User: The target is a bacterial DUF86 domain-containing protein: MAKKRHLSVEDYLDHIEQAATLATGYVRDMTRRTFLDDRKTQPAVIYNIMIIGEAATQIINEYPDFVAAHPDIPWREMRGIRNRMAHGYYELDLTIIWDTVTTYLDRLILQIASAKNFSSSY

The starting design is a 67-residue minibinder: SELEELEKKMSPEARKVLAKAKAKTTPDMSAIEARDIALDVIDDSEEAGLSFEEKKQVAYAFILLLQ

In silico complex, binder last:
Amino acid sequence: MAKKRHLSVEDYLDHIEQAATLATGYVRDMTRRTFLDDRKTQPAVIYNIMIIGEAATQIINEYPDFVAAHPDIPWREMRGIRNRMAHGYYELDLTIIWDTVTTYLDRLILQIASAKNFSSSY
Amino acid sequence: SELEELEKKMSPEARKVLAKAKAKTTPDMSAIEARDIALDVIDDSEEAGLSFEEKKQVAYAFILLLQ
């Protein structure tokens, strides 16, 4: 039988939650200055932010009713990060990446966890 | 090695993206250079049409390469 490549909305939400958790964990013991100089941590954080954006894009494309039911989740903002990276947009500002990880991802984790509980009963 | 095991599981398209990134890396490259290569990997993965799983594999392989 052909292998299916279909992921459920719950699978994509799990990937978002995991990626956000990893990105925040990678920088937990860092300052902004050390992050800007750390060649190993920057790609790891960038990739996890890209995973968040890619998974959000897949949810937007494959599960529009779920997106409409969860307007509090920043779907378009997450997709916007992926599109900038995927289209070779102007040089990414590492300060913006640092601010994203240190300011917004903890809230995103809570929002995703709430959406996972709601989707499983739906 | 862990990197070699991961490469065996990759599709030819994913391995091609990784090989291009490997060619750009040096042992003493700066953080800015590593970030720029990481962004190139993201662009090359999209251009190659890699699946979600293939993109994750390439990303993890590049992180291992930097160790």

Where do they meet?

Advisor: Every structure and binding outcome here is a computational prediction, not a measurement. Binder helices 3 and 4 lie across a mostly helical target surface. Its largely nonpolar middle includes P43, I46, Y47, M50 and I51, with the charged R39 toward one end and E54 and R82 toward the other. Each variant is built on and compared with the template, meaning the best design so far.

User: What do D40E in helix 3 and A59M in helix 4 do together?

Advisor: They are predicted to weaken binding. Binder D40 has no stable target contact, while A59 rests against target Y47. The variant has no reliable placement, so its contacts are unknown. Methionine may crowd Y47, but the two replacements cannot be judged separately.

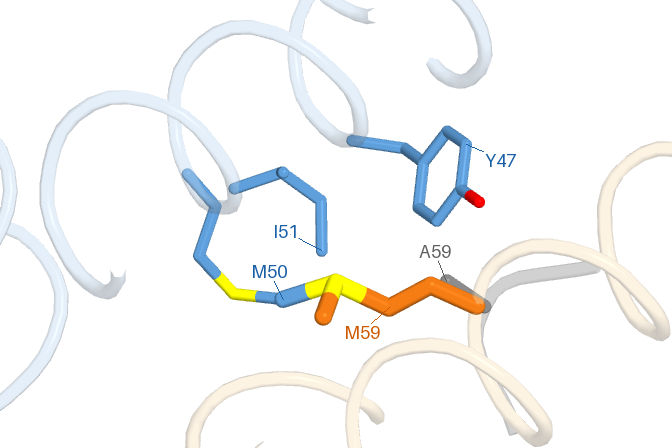
A59M near target Y47, M50 and I51, with the old side chain gray, the new one orange and target residues blue. The close-ups each come from a single predicted structure, whose polar contacts are dashed; a bond that most other predictions lack is treated as absent in the text.

User: What about A31W in helix 3?

Advisor: This replacement is also predicted to weaken binding. Binder A31 sits against target D37 and R39, and with tryptophan the binding arrangement becomes uncertain. The large indole ring probably needs more room than this spot offers.

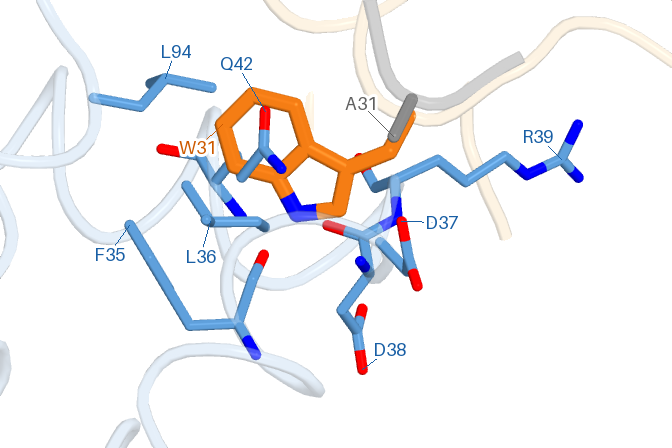
A31W overlaid on the template's pose, near target residues including D37, R39 and L94.

User: And V41Y in helix 3 with L66D in helix 4?

Advisor: Weaker binding is predicted. Binder V41 touches target Y47 and binder L66 touches target P43, but the variant cannot be placed with confidence. Extra bulk at 41 or a charge against the nonpolar proline could each be responsible.

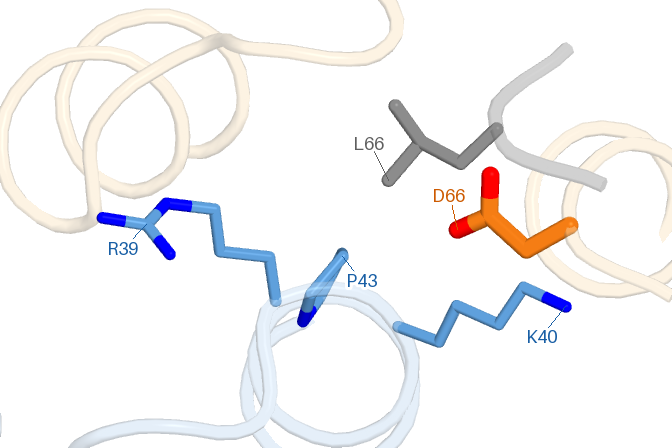
L66D beside target R39, K40 and P43.

User: How does F62S in helix 4 fare?

Advisor: It is predicted to strengthen binding greatly, and this variant becomes the template. Binder F62 contacts target P43 and Y47, whereas serine touches only Y47. Elsewhere, the backbone hydrogen bond to target R39 passes from binder P27 to M29, and binder E53 and K55 gain packing against target L7 and E54, respectively. Binder A31 loses target D37. A plausible reading is that removing the bulky ring lets the whole binder settle better.

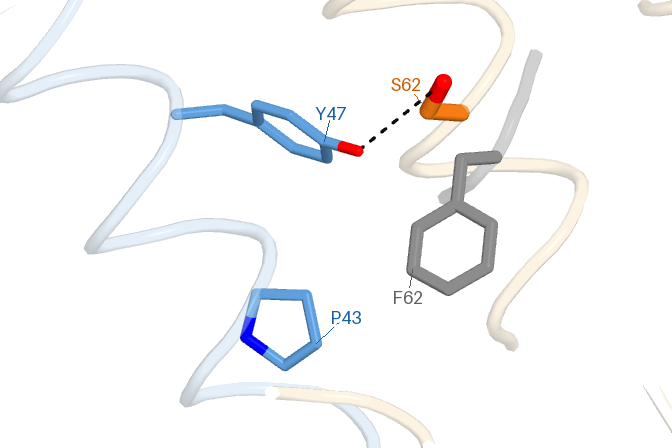
F62S beside target P43 and Y47.

User: What happens with F52T in the same helix?

Advisor: Predicted binding weakens sharply. Binder F52 fills a pocket formed by target L7, Y12, H15, I51, E54 and A55. With threonine, no dependable pose emerges, probably because a short, polar side chain cannot cover the surface that the ring does.

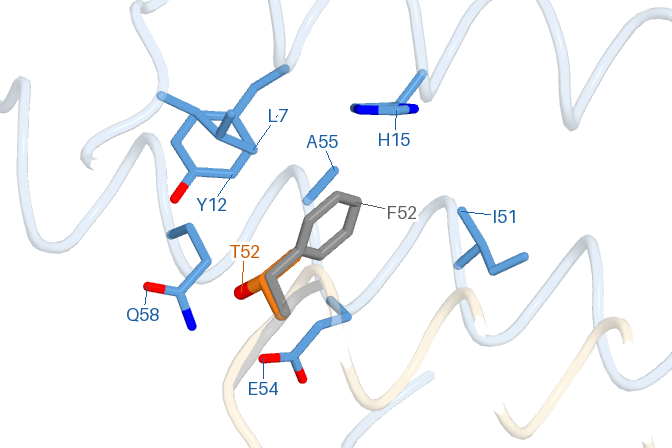
F52T overlaid on the template's pose, near target residues including L7, Y12, H15 and I51.

User: What about Y60W with L66Y, both in helix 4?

Advisor: The pair is predicted to weaken binding greatly. Binder position 60 trades target I51 for Y47, while position 66 keeps target P43 but loses a backbone hydrogen bond to R39. The binder shifts, gaining contacts with target M50, R82 and P43 as its own M29, A31 and A34 lose their packing against R39. The larger rings may lever it away from that arginine, though neither is tested alone.

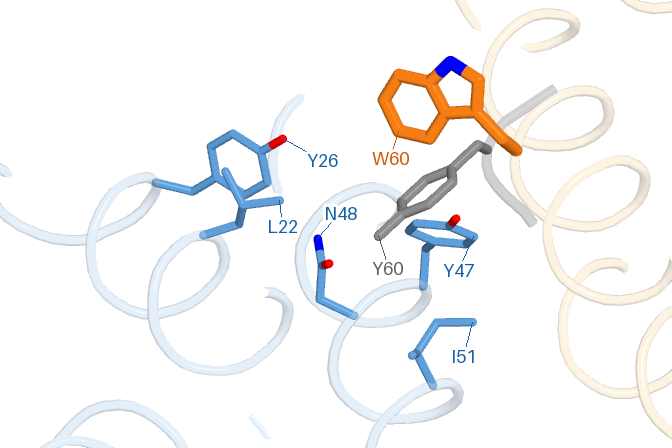
Y60W among target L22, Y26, Y47, N48 and I51.

User: And D43P in helix 3 with K55A in helix 4?

Advisor: Much weaker binding is expected, and the variant's position on the target is unresolved. In the template, binder D43 hydrogen-bonds to the backbone of target G88, and binder K55 forms a salt bridge with target E54. Neither new side chain can make those interactions, and proline tends to disrupt helices, so either replacement could contribute.

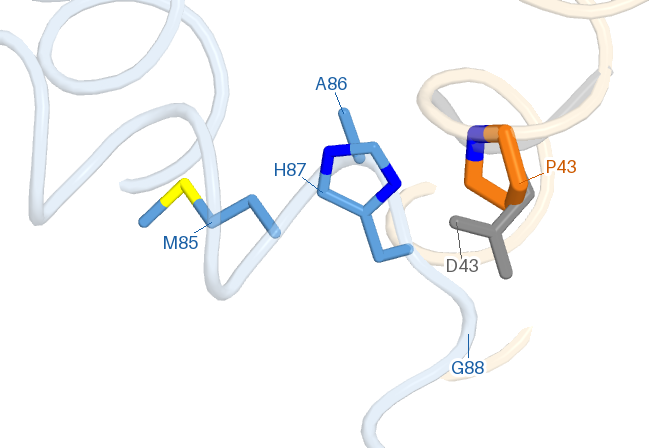
D43P overlaid on the template's pose, near target M85, A86, H87 and G88.

User: What comes of S30P, in the loop before helix 3, with F52M?

Advisor: Together they are predicted to weaken binding substantially. Binder S30 only grazes target R39, while F52 occupies the pocket around target H15 and I51. No trustworthy pose shows the new contacts. Flexible methionine may fill that pocket less well than a flat ring, but proline could also distort the loop.

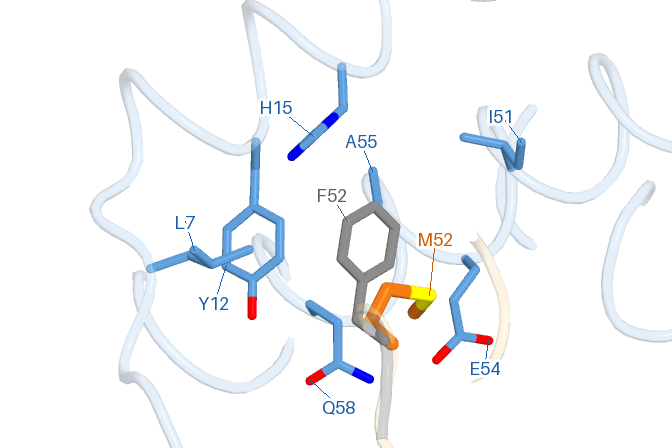
F52M overlaid on the template's pose, near target residues including Y12, H15, I51 and E54.

User: How about P27D in that loop?

Advisor: Predicted binding is essentially unchanged, so the template keeps P27. Proline and aspartate both merely brush target R39, and the new negative charge forms no salt bridge with it. Binder E53 loses its contact with target L7 at no apparent cost.

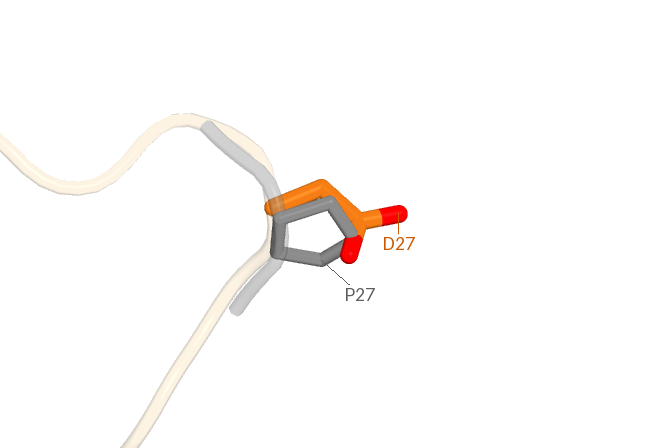
P27D, with no target residue close enough to be drawn.

User: What does A34L in helix 3 do?

Advisor: It is predicted to weaken binding markedly. Leucine touches target R39 as alanine does, but binder M29, R35 and L39 lose their packing against target R39, L94 and L92, respectively. The longer side chain may act as a wedge, keeping its own contact while displacing its neighbours.

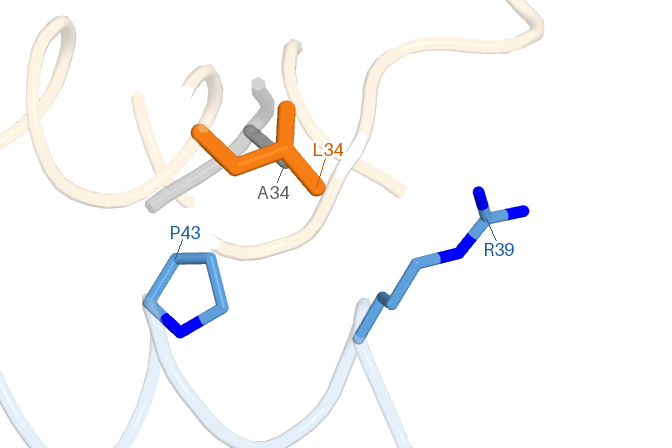
A34L beside target R39 and P43.

User: And L39F, further along that helix?

Advisor: This replacement is predicted to strengthen binding, and it joins F62S in the template. Binder L39 touches target L92, whereas phenylalanine lies against target I46 and M85. Binder R35 also gains target Y90, while binder E53 loses target L7. The benefit may come from how this stretch of helix sits against the nonpolar patch, rather than from the ring itself.

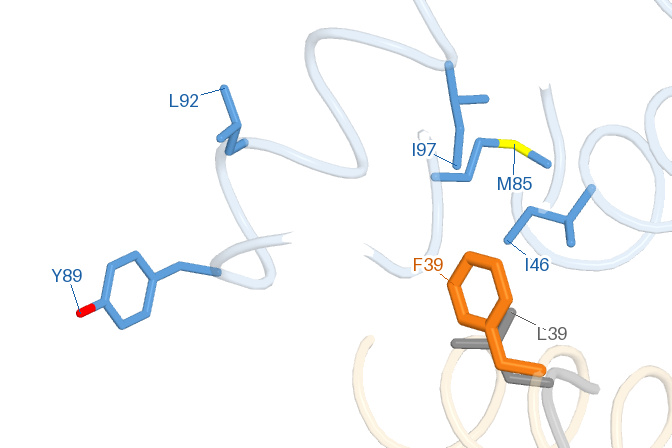
L39F among target I46, M85, Y89, L92 and I97.

User: What about V41I with S62V?

Advisor: Binding is predicted to weaken considerably. Binder V41 and S62 both contact target Y47. Valine at 62 keeps that contact, but isoleucine at 41 hardly reaches the ring. Binder R35 loses target Y90, while binder K56 gains a hydrogen bond to target Q18. Both replacements add bulk near Y47, which suggests crowding without showing which matters more.

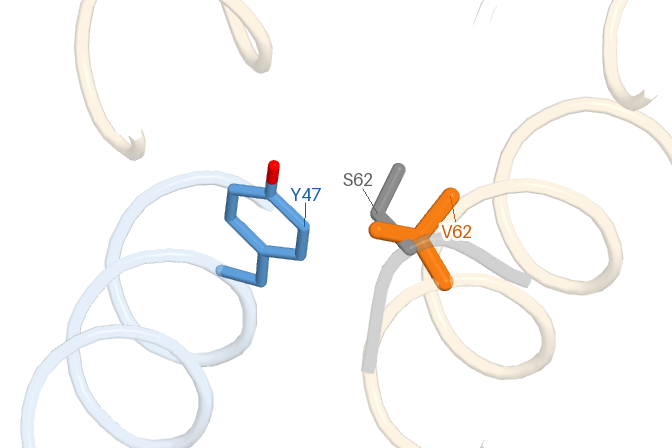
S62V beside target Y47.

User: What does V41M do alone?

Advisor: A large weakening of binding is predicted. Valine's contact with target Y47 gives way to an uncertain pose. Tyrosine, isoleucine and methionine at 41 all appear in poorer variants, consistent with limited space, although only methionine is tested by itself.

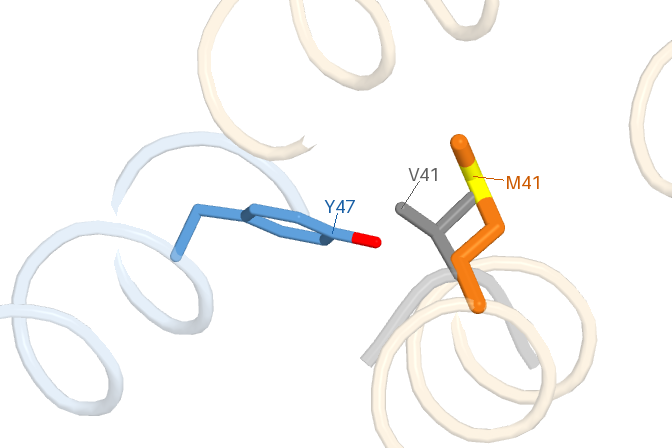
V41M beside target Y47.

User: How does the loop replacement D28L fare with K55A?

Advisor: This pair is predicted to weaken binding severely. Binder position 28 has no lasting target contact with either side chain. Alanine at 55 gives up both the packing and the salt bridge with target E54. The binder also shifts, separating its A34 from target R39 and its F52 from target I51. Both variants containing K55A fare poorly, which points to the salt bridge, but each carries another replacement.

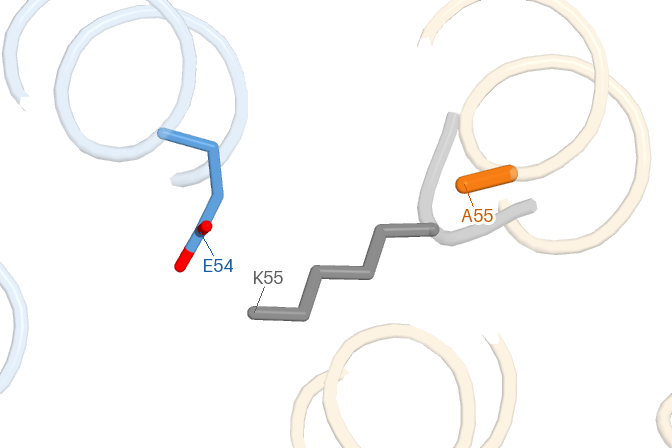
K55A beside target E54.

User: What happens with A34W?

Advisor: Modelled binding weakens greatly. Tryptophan keeps target R39 and adds P43, and binder F39 gains target L92, but binder I42 loses the central target residue Y47. As with leucine, a larger residue at 34 seems to disturb packing elsewhere along the helix.

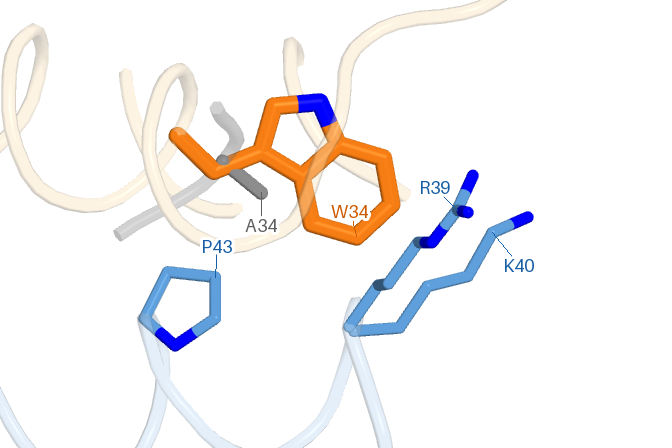
A34W beside target R39, K40 and P43.

User: And F39V?

Advisor: It leaves predicted binding about level, and F39 stays in the template. Phenylalanine's packing against target I46 and M85 gives way to light contact with M85 and A86. Meanwhile, binder K56 gains a hydrogen bond to target Q18, and binder A59 meets target I51. These gains may compensate, so an aromatic ring does not appear essential at 39.

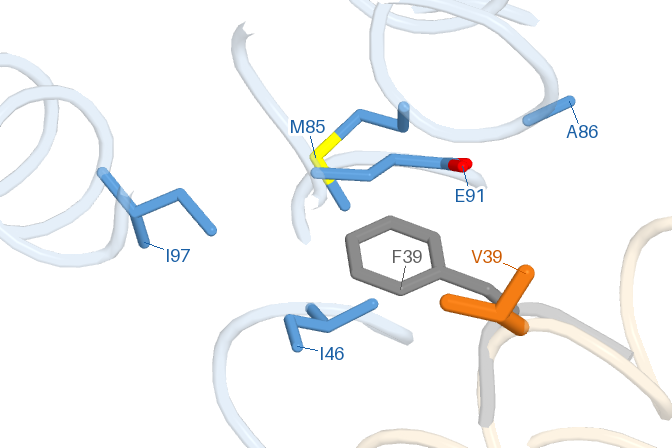
F39V among target I46, M85, A86, E91 and I97.

User: What about D43R with S45M, both in helix 3?

Advisor: They are predicted to strengthen binding, and both enter the template. Binder D43 forms a salt bridge with target R82 in the preceding template, whereas arginine lies against target A86. Binder S45 has no consistent contact, but methionine reaches target M50. Added packing by the longer side chains may outweigh the lost charge pair, though neither can take the credit alone.

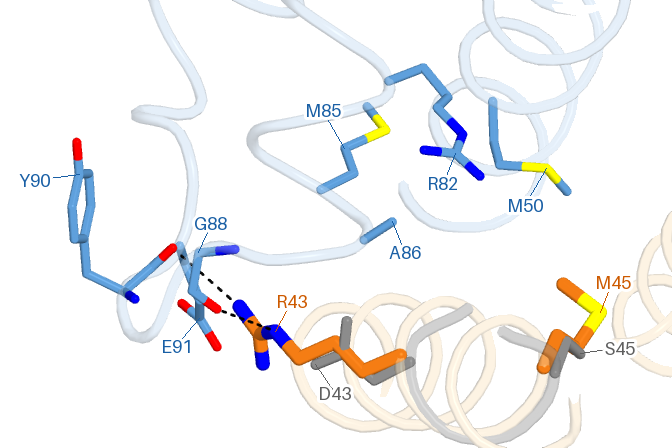
D43R and S45M near target residues including M50, R82 and A86.

User: What does Y60K do?

Advisor: Little change in binding is predicted, so the template retains Y60. The tyrosine touches target L22 and I51 and hydrogen-bonds to N48, while lysine has no persistent partner. Binder F39 gains target L92, but the contacts do not clearly explain why losing the tyrosine costs so little.

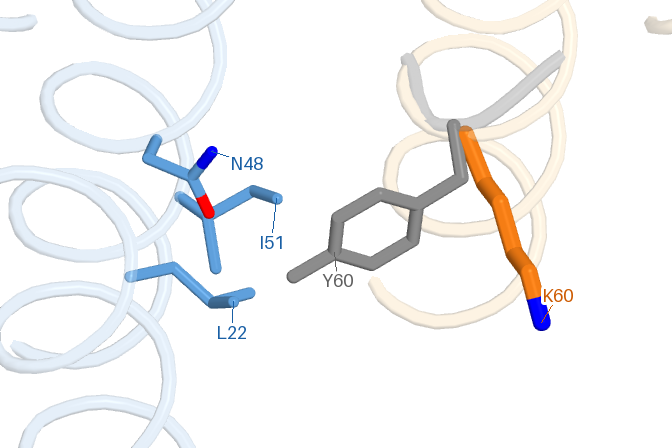
Y60K beside target L22, N48 and I51.

User: Which design ranks best overall?

Advisor: The design carrying L39F, D43R, S45M and F62S does. Its interface is confidently modelled, and it is predicted to bind far more strongly than the start.

Its sequence is: SELEELEKKMSPEARKVLAKAKAKTTPDMSAIEARDIAFDVIRDMEEAGLSFEEKKQVAYASILLLQ

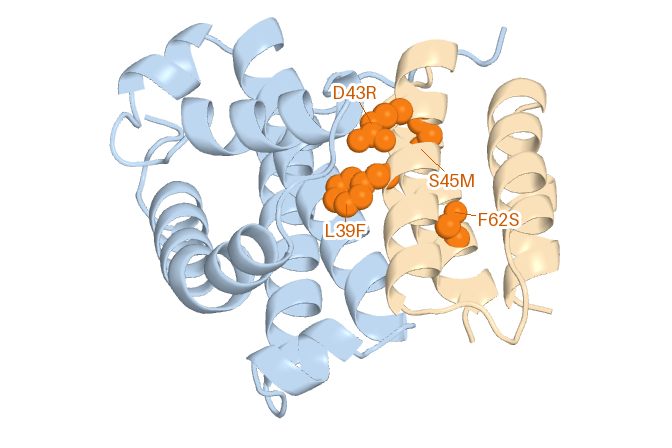
The final complex, with the target pale blue, the binder pale orange and side chains that differ from the start as orange spheres.

User: What does this target want from a binder?

Advisor: The predictions favor two helices fitted closely around target Y47, using compact side chains at binder A38, V41, A59 and S62, supported by the nonpolar I42 and I63. Near target R39, they favor alanine at binder positions 31 and 34. At the other end, they favor binder F52 in the pocket by target H15 and I51, and probably a positive K55 opposite target E54.

At binder position 39, phenylalanine is preferred to leucine, with valine doing about as well as phenylalanine. The long side chains of R43 and M45 are favored as a pair, reaching target A86 and M50. Binder position 27 tolerates aspartate, and position 60 tolerates lysine.

The predictions argue against extra bulk at 31, 34 or 41, phenylalanine at 62, and a small polar residue at 52. With less certainty, because those replacements come in pairs, they also discourage proline at 30 or 43 and exchanging L66 for aspartate or tyrosine.